The target is a DUF2789 domain-containing protein from Pseudomonadota, and the sequence used here may be just one domain of it. The site spans helices and neighboring loops, where hydrophobic side chains lie among charged ones.

Target sequence: MKSIIHPLKDLFEQLGLASGHAEITQFIAQHAPLADSIVLAEVDFFTKDQRDFLRDELLKDAEWAAAIDLLNSQIRIPPPKNLKA

The binder is a nanobody (VHH) with this starting sequence: QVQLVESGGALVQPGGSLRLSCAASGFIFRPYVSRWYRQAPGKEREWVAGIFSSDGSTKYEDSVKGRFTISRDDARNTVYLQMNSLKPEDTAVYYCAKKDLETSKPPKTYWGQGTQVTVSS

Predicted structure:
Amino acid sequence: MKSIIHPLKDLFEQLGLASGHAEITQFIAQHAPLADSIVLAEVDFFTKDQRDFLRDELLKDAEWAAAIDLLNSQIRIPPPKNLKA
Amino acid sequence: QVQLVESGGALVQPGGSLRLSCAASGFIFRPYVSRWYRQAPGKEREWVAGIFSSDGSTKYEDSVKGRFTISRDDARNTVYLQMNSLKPEDTAVYYCAKKDLETSKPPKTYWGQGTQVTVSS
Repeated sequence: MKSIIHPLKDLFEQLGLASGHAEITQFIAQHAPLADSIVLAEVDFFTKDQRDFLRDELLKDAEWAAAIDLLNSQIRIPPPKNLKA
Repeated sequence: QVQLVESGGALVQPGGSLRLSCAASGFIFRPYVSRWYRQAPGKEREWVAGIFSSDGSTKYEDSVKGRFTISRDDARNTVYLQMNSLKPEDTAVYYCAKKDLETSKPPKTYWGQGTQVTVSS
């Protein structure tokens, strides 16, 4: 319940992204905080295929919707200072 | 306090039409997807349709494509399901759900209590 790494690891693998704990942490820190006006499934740092996957899973309430919601919540939190660059 | 209220369910003959409404009362902070589900007697609840708030894109379960249309009216904070060419197999309780973004919390899903649609001759 408290571990968020397994769901995010699986999502990052599905997206074709580096999915180790350090890589996920750095990815989130690199793009956080995502502005409230920006929808995660529409960001430019995803490819079109990645954006289409995210949107379709959310529209259909598919098996990945919960992991996508988790990423969404994490990427809107301001990053620690030492990870900003 | 947020509530979703479905309306428009009725008894209708095969081939008929109904329009379901899902009105939100209270504040929902930036809902980004709305969905309709249905649950027939003795079956699991199944997804029917979804609409993305930002660009209005939609998806439909295969058995309802071409017959059902999801839409929204942001001024009334309402999502609709237009159901045409209704069949007995569409008989179910229909539920709406809205997924909301929370800037400091996990996204929330809000559910309505359901509206009964019965298609019978």

All structures here are computed, and each verdict on binding comes from assessing those models, with nothing measured. Residues are numbered sequentially along each chain, not by an antibody scheme. Each candidate is built on and compared with the parent sequence, meaning the best design so far.

What happens when CDR1 takes the swap P31I?

Prediction: Expected binding is about the same, so the parent sequence stays. Proline has no consistent contact with the target, whereas isoleucine rests against target S37 and V39. Elsewhere the changes are mixed: binder S104 reaches target R76, for example, but binder Y32 loses its hydrogen bond to target D69. Gains and losses may cancel.

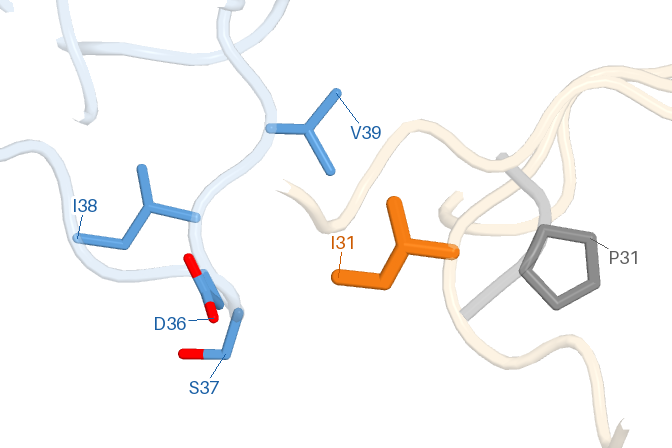
P31I beside target S37 and V39, with the old binder laid onto the new pose, the old side chain gray, the new one orange and target residues blue. Throughout, dashed lines are the polar contacts of just the one model drawn; the text follows the consensus of the predictions, so the two can differ.

How does the nanobody fare with F52H in CDR2?

Prediction: This candidate is a poorer predicted binder. Phenylalanine nestles among target V39, A41, R55, L58 and L59, a largely hydrophobic patch. With histidine, the complex cannot be modelled reliably. A smaller, more polar ring probably suits that patch less well.

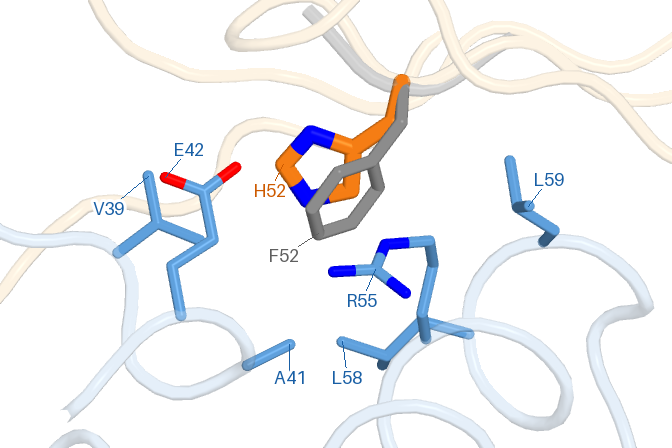
F52H among target V39, A41, R55, L58 and L59.

What about F52V, which puts a branched hydrophobic side chain there?

Prediction: It is expected to be a weaker binder, and F52 is kept. No trustworthy pose emerges for valine either. Together, the two swaps suggest that hydrophobicity alone is insufficient, and that covering the patch takes a large nonpolar side chain.

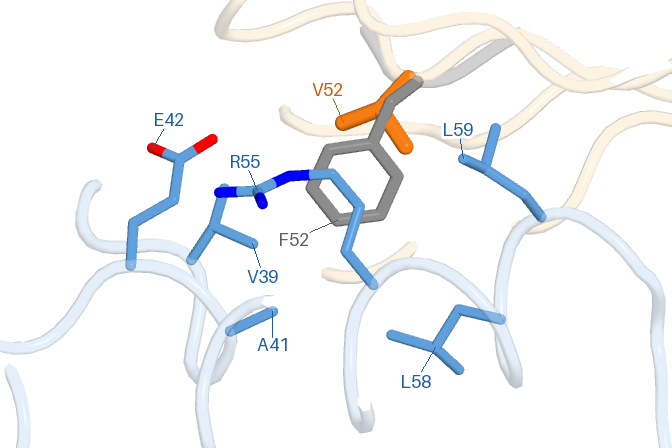
F52V with target V39, A41, R55, L58 and L59.

What does G50V, also in CDR2, do?

Prediction: The result is a far poorer predicted binder and is dropped. Glycine only grazes target L59, and the valine version has no dependable placement. Since binder W47 and F52 both lie against that leucine, there may be no room for an added side chain.

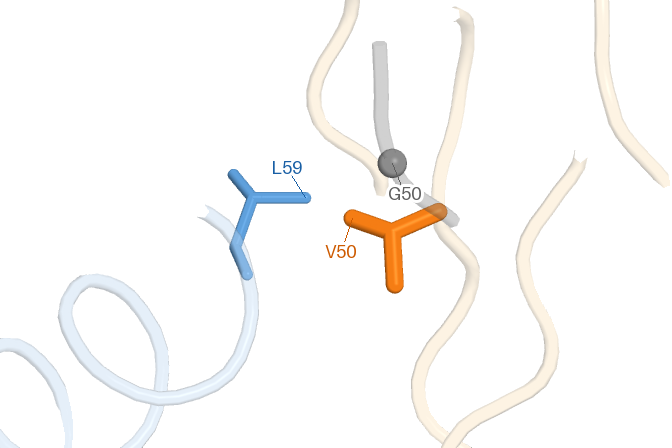
G50V next to target L59.

Does Y32I in CDR1 make a difference?

Prediction: Modelled binding hardly moves, and the parent sequence stands. Tyrosine leans on target L58 and hydrogen-bonds to D69, while isoleucine merely brushes V39. Binder F52 picks up contact with target E42. The tyrosine's interactions therefore appear dispensable.

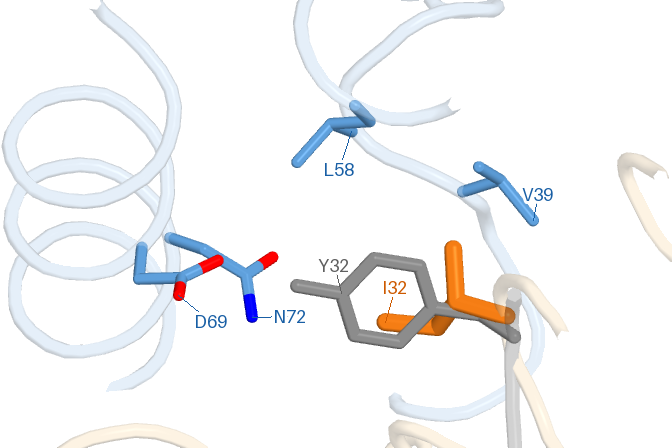
Y32I near target V39, L58, D69 and N72.

What follows from D55H in CDR2?

Prediction: This is a comparable predicted binder and is not adopted. The aspartate sits near target E42, another negative charge. Histidine instead touches E42 and hydrogen-bonds to it, and binder R30 gains a salt bridge to target D36. These contacts look favorable and do not explain the lack of improvement.

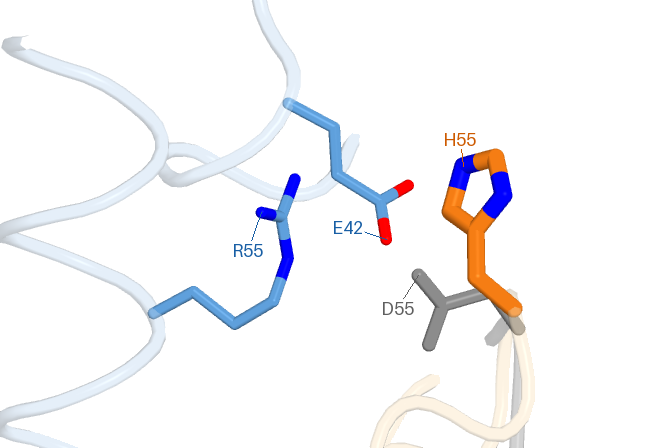
D55H alongside target E42 and R55.

How does the charge reversal R35D in CDR1 turn out?

Prediction: A far weaker binder is expected, so arginine stays. It hydrogen-bonds to the backbone of target L58 and lies against D61, forming a salt bridge. Aspartate yields no reliable complex. It is probably too short to reach that backbone, and its negative charge would likely repel D61.

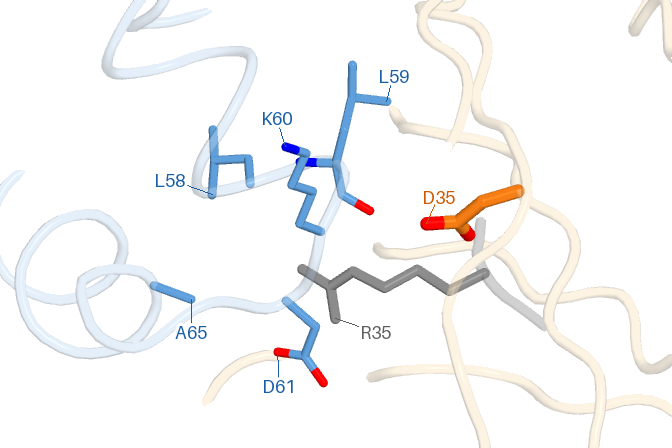
R35D with target L58, L59, K60, D61 and A65.

What comes of P31I+E102G, which changes CDR1 and CDR3 together?

Prediction: This candidate is a better predicted binder and becomes the parent sequence. Neither original residue holds a steady contact. Now I31 meets target S37 and V39, and G102 skims D36 and R76. Target R76 also gains a backbone hydrogen bond with binder L101 and contact with S104, although binder Y32 again loses its bond to target D69.

Since P31I alone changes little, E102G seems to matter, by itself or in partnership. Glycine may let CDR3 settle closer while removing a negative charge near target D36.

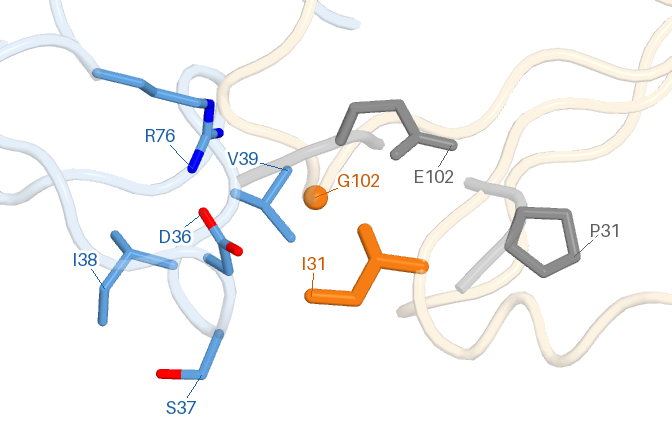
P31I+E102G near target D36, S37, V39 and R76, with the old binder laid onto the new pose.

With that pair in place, what does S104G do in CDR3?

Prediction: Binding is expected to be much the same, and serine is retained. Its packing against target R76 gives way to glancing contact with S73, R76 and I77. The serine side chain apparently contributes little.

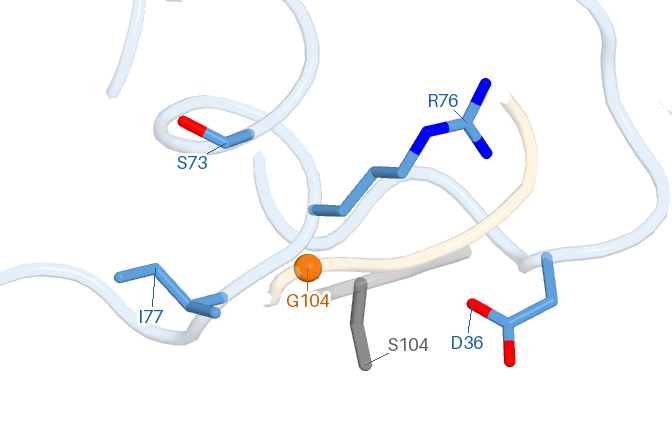
S104G beside target D36, S73, R76 and I77.

How does the CDR1 pair I31Y+R35H compare?

Prediction: The candidate is level with the parent sequence in predicted binding and does not replace it. Y31 covers target S37 and V39, as isoleucine does. H35 keeps contact with target D61 without the salt bridge, rests on L59, and bonds to the backbone of L59 instead of L58. Binder K59 also loses its salt bridge to target D56. Arginine seems replaceable at position 35, though the pairing hides each swap's own effect.

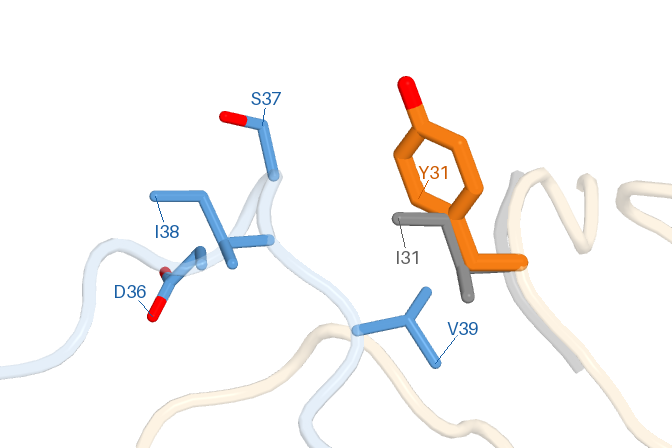
The I31Y swap with target D36, S37, I38 and V39.

What is the effect of I31V+L101F, in CDR1 and CDR3?

Prediction: The pair makes a far poorer predicted binder and is discarded. In the parent sequence, I31 contacts target S37 and V39, and L101 makes a backbone hydrogen bond to R76. The candidate cannot be placed with confidence. Position 31 tolerates other residues, so the bulky phenylalanine is the likelier cause, but neither swap is tested alone.

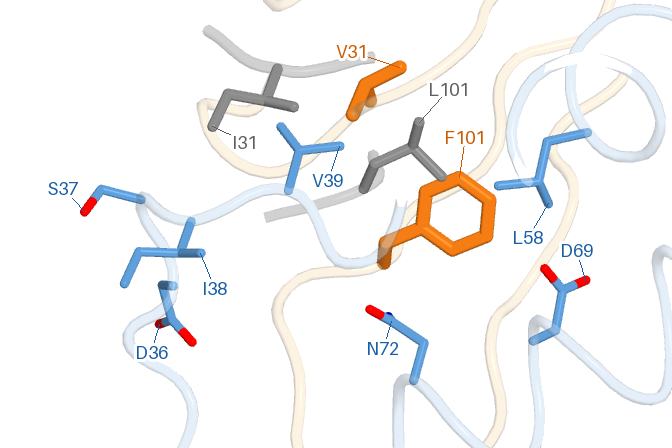
I31V+L101F among target S37, V39, L58, D69 and N72.

What if tyrosines enter CDR2 and CDR3 through S54Y+S104Y?

Prediction: This is expected to be a weaker binder, so both serines stay. Y54 presses on target V39 and E42 but lacks serine's hydrogen bond to E42. Y104 contacts target D36 instead of R76. A new salt bridge from binder D55 to target R55 apparently does not compensate, and either tyrosine could be responsible.

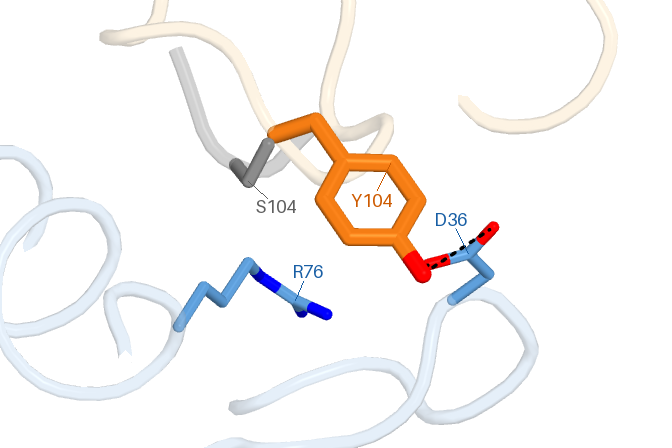
The S104Y swap near target D36 and R76.

How does a polar residue in CDR1, I31N, perform?

Prediction: It gives a similar predicted binder, leaving the parent sequence unchanged. Asparagine still lies against target V39, and trades isoleucine's packing on S37 for a hydrogen bond to its backbone. This part of the site seems to accept polar and nonpolar partners alike.

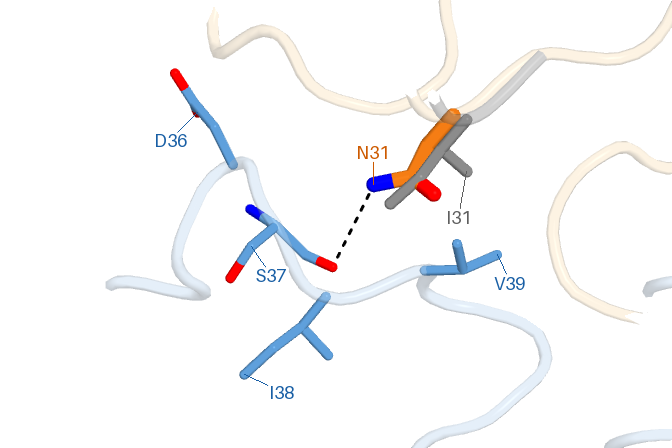
I31N alongside target D36, S37, I38 and V39.

Where does D55M in CDR2 leave the design?

Prediction: It is a poorer predicted binder, and aspartate remains. Methionine removes the like-charge pairing with target E42 and packs against that residue, so the contacts do not account for the decline. Histidine is tolerated here, which hints that this charged neighborhood prefers a polar side chain.

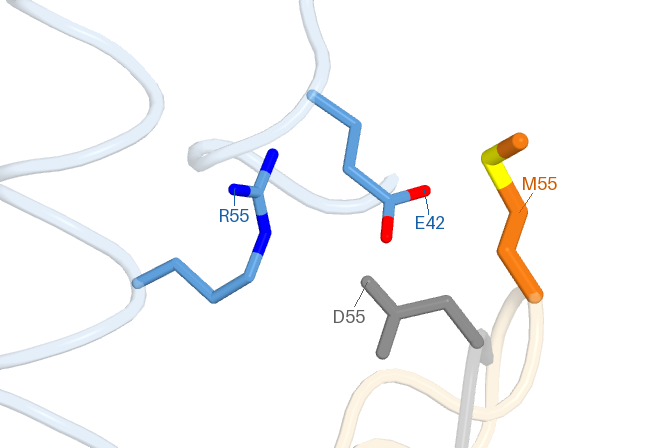
D55M next to target E42 and R55.

What does reversing a CDR2 charge with K59D bring?

Prediction: Expected binding is essentially unchanged, and the swap is not carried forward. Lysine lies along target D56, L59 and K60, with a salt bridge to D56. Aspartate keeps the L59 contact and pairs with target K60 instead. With both charges on offer nearby, either can apparently find a partner.

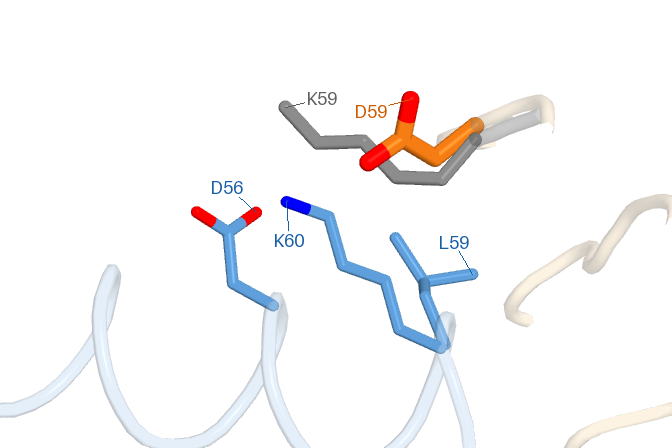
K59D with target D56, L59 and K60.

How does S57R+L101D, across CDR2 and CDR3, work out?

Prediction: A weaker binder is expected, and the pair is set aside. S57 scarcely reaches target R55 and L59. Arginine contacts both and forms salt bridges with target D52 and D56, but brings its positive charge close to R55. At position 101, the backbone hydrogen bond moves from target R76 to N72.

Despite some gains elsewhere, binder I31 leaves target S37 and V39, and binder S104 leaves R76. The nanobody may shift at a cost that outweighs the new salt bridges, though neither swap can be singled out.

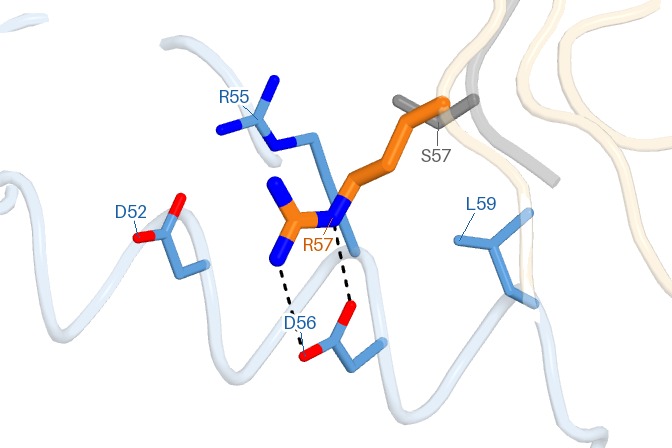
The S57R swap among target D52, R55, D56 and L59.

What happens with R35Y in CDR1?

Prediction: This candidate is a far better predicted binder and becomes the parent sequence. Tyrosine preserves arginine's hydrogen bond to the target L58 backbone and its contact with D61, while adding packing against L58 and L59. Arginine's salt bridge to D61 disappears, but binder K99 now supplies one. Binder I31 loses touch with target S37, as does binder V33 with L59. The likely advantage is a ring that covers the leucines while its hydroxyl still reaches the backbone.

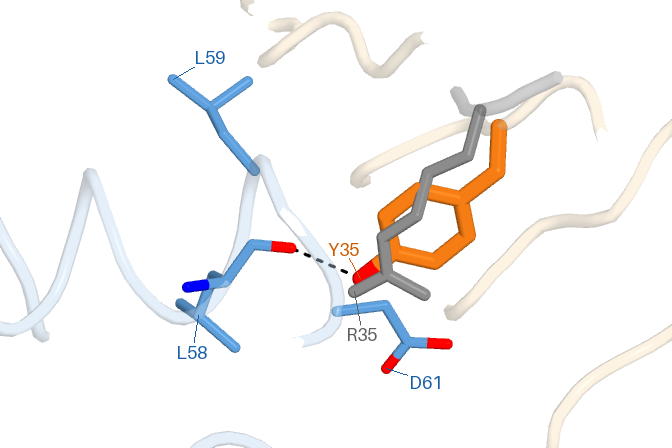
R35Y beside target L58, L59 and D61.

The best design overall carries P31I+R35Y+E102G. It is expected to be a far stronger binder than the start, and its interface is modelled with confidence.

Final sequence: QVQLVESGGALVQPGGSLRLSCAASGFIFRIYVSYWYRQAPGKEREWVAGIFSSDGSTKYEDSVKGRFTISRDDARNTVYLQMNSLKPEDTAVYYCAKKDLGTSKPPKTYWGQGTQVTVSS

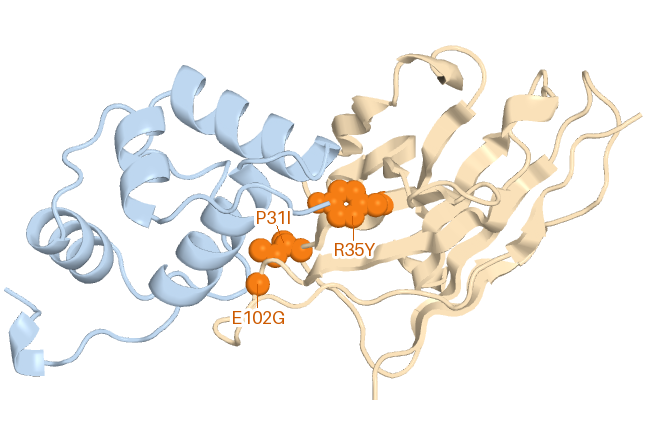
The whole final complex, with the target pale blue, the binder pale orange and the side chains changed by P31I+R35Y+E102G as orange spheres.

For this target, the predictions favor aromatic side chains around its L58 and L59. Binder position 35 does best with tyrosine, which combines packing with a hydrogen bond to the backbone. Position 52 prefers phenylalanine for the patch extending to target V39 and A41, and glycine at 50 probably leaves room for a close fit. Framework W47 and Y37, though never varied, hydrogen-bond to the target L59 backbone and D61, respectively.

Around that core, the favored design makes polar contacts: binder K99 pairs with target D61 and D69, binder S54 bonds to target E42, and binder L101 makes backbone hydrogen bonds with target N72 and R76. Glycine is preferred to glutamate at binder position 102, at least alongside I31, while positions 31, 32 and 59 allow some variety.

The predictions argue against an acid at binder position 35, added bulk at 50, a smaller or more polar residue at 52, and methionine at 55. More tentatively, because the swaps come in pairs, they discourage replacing L101 or placing large side chains at 54, 57 and 104.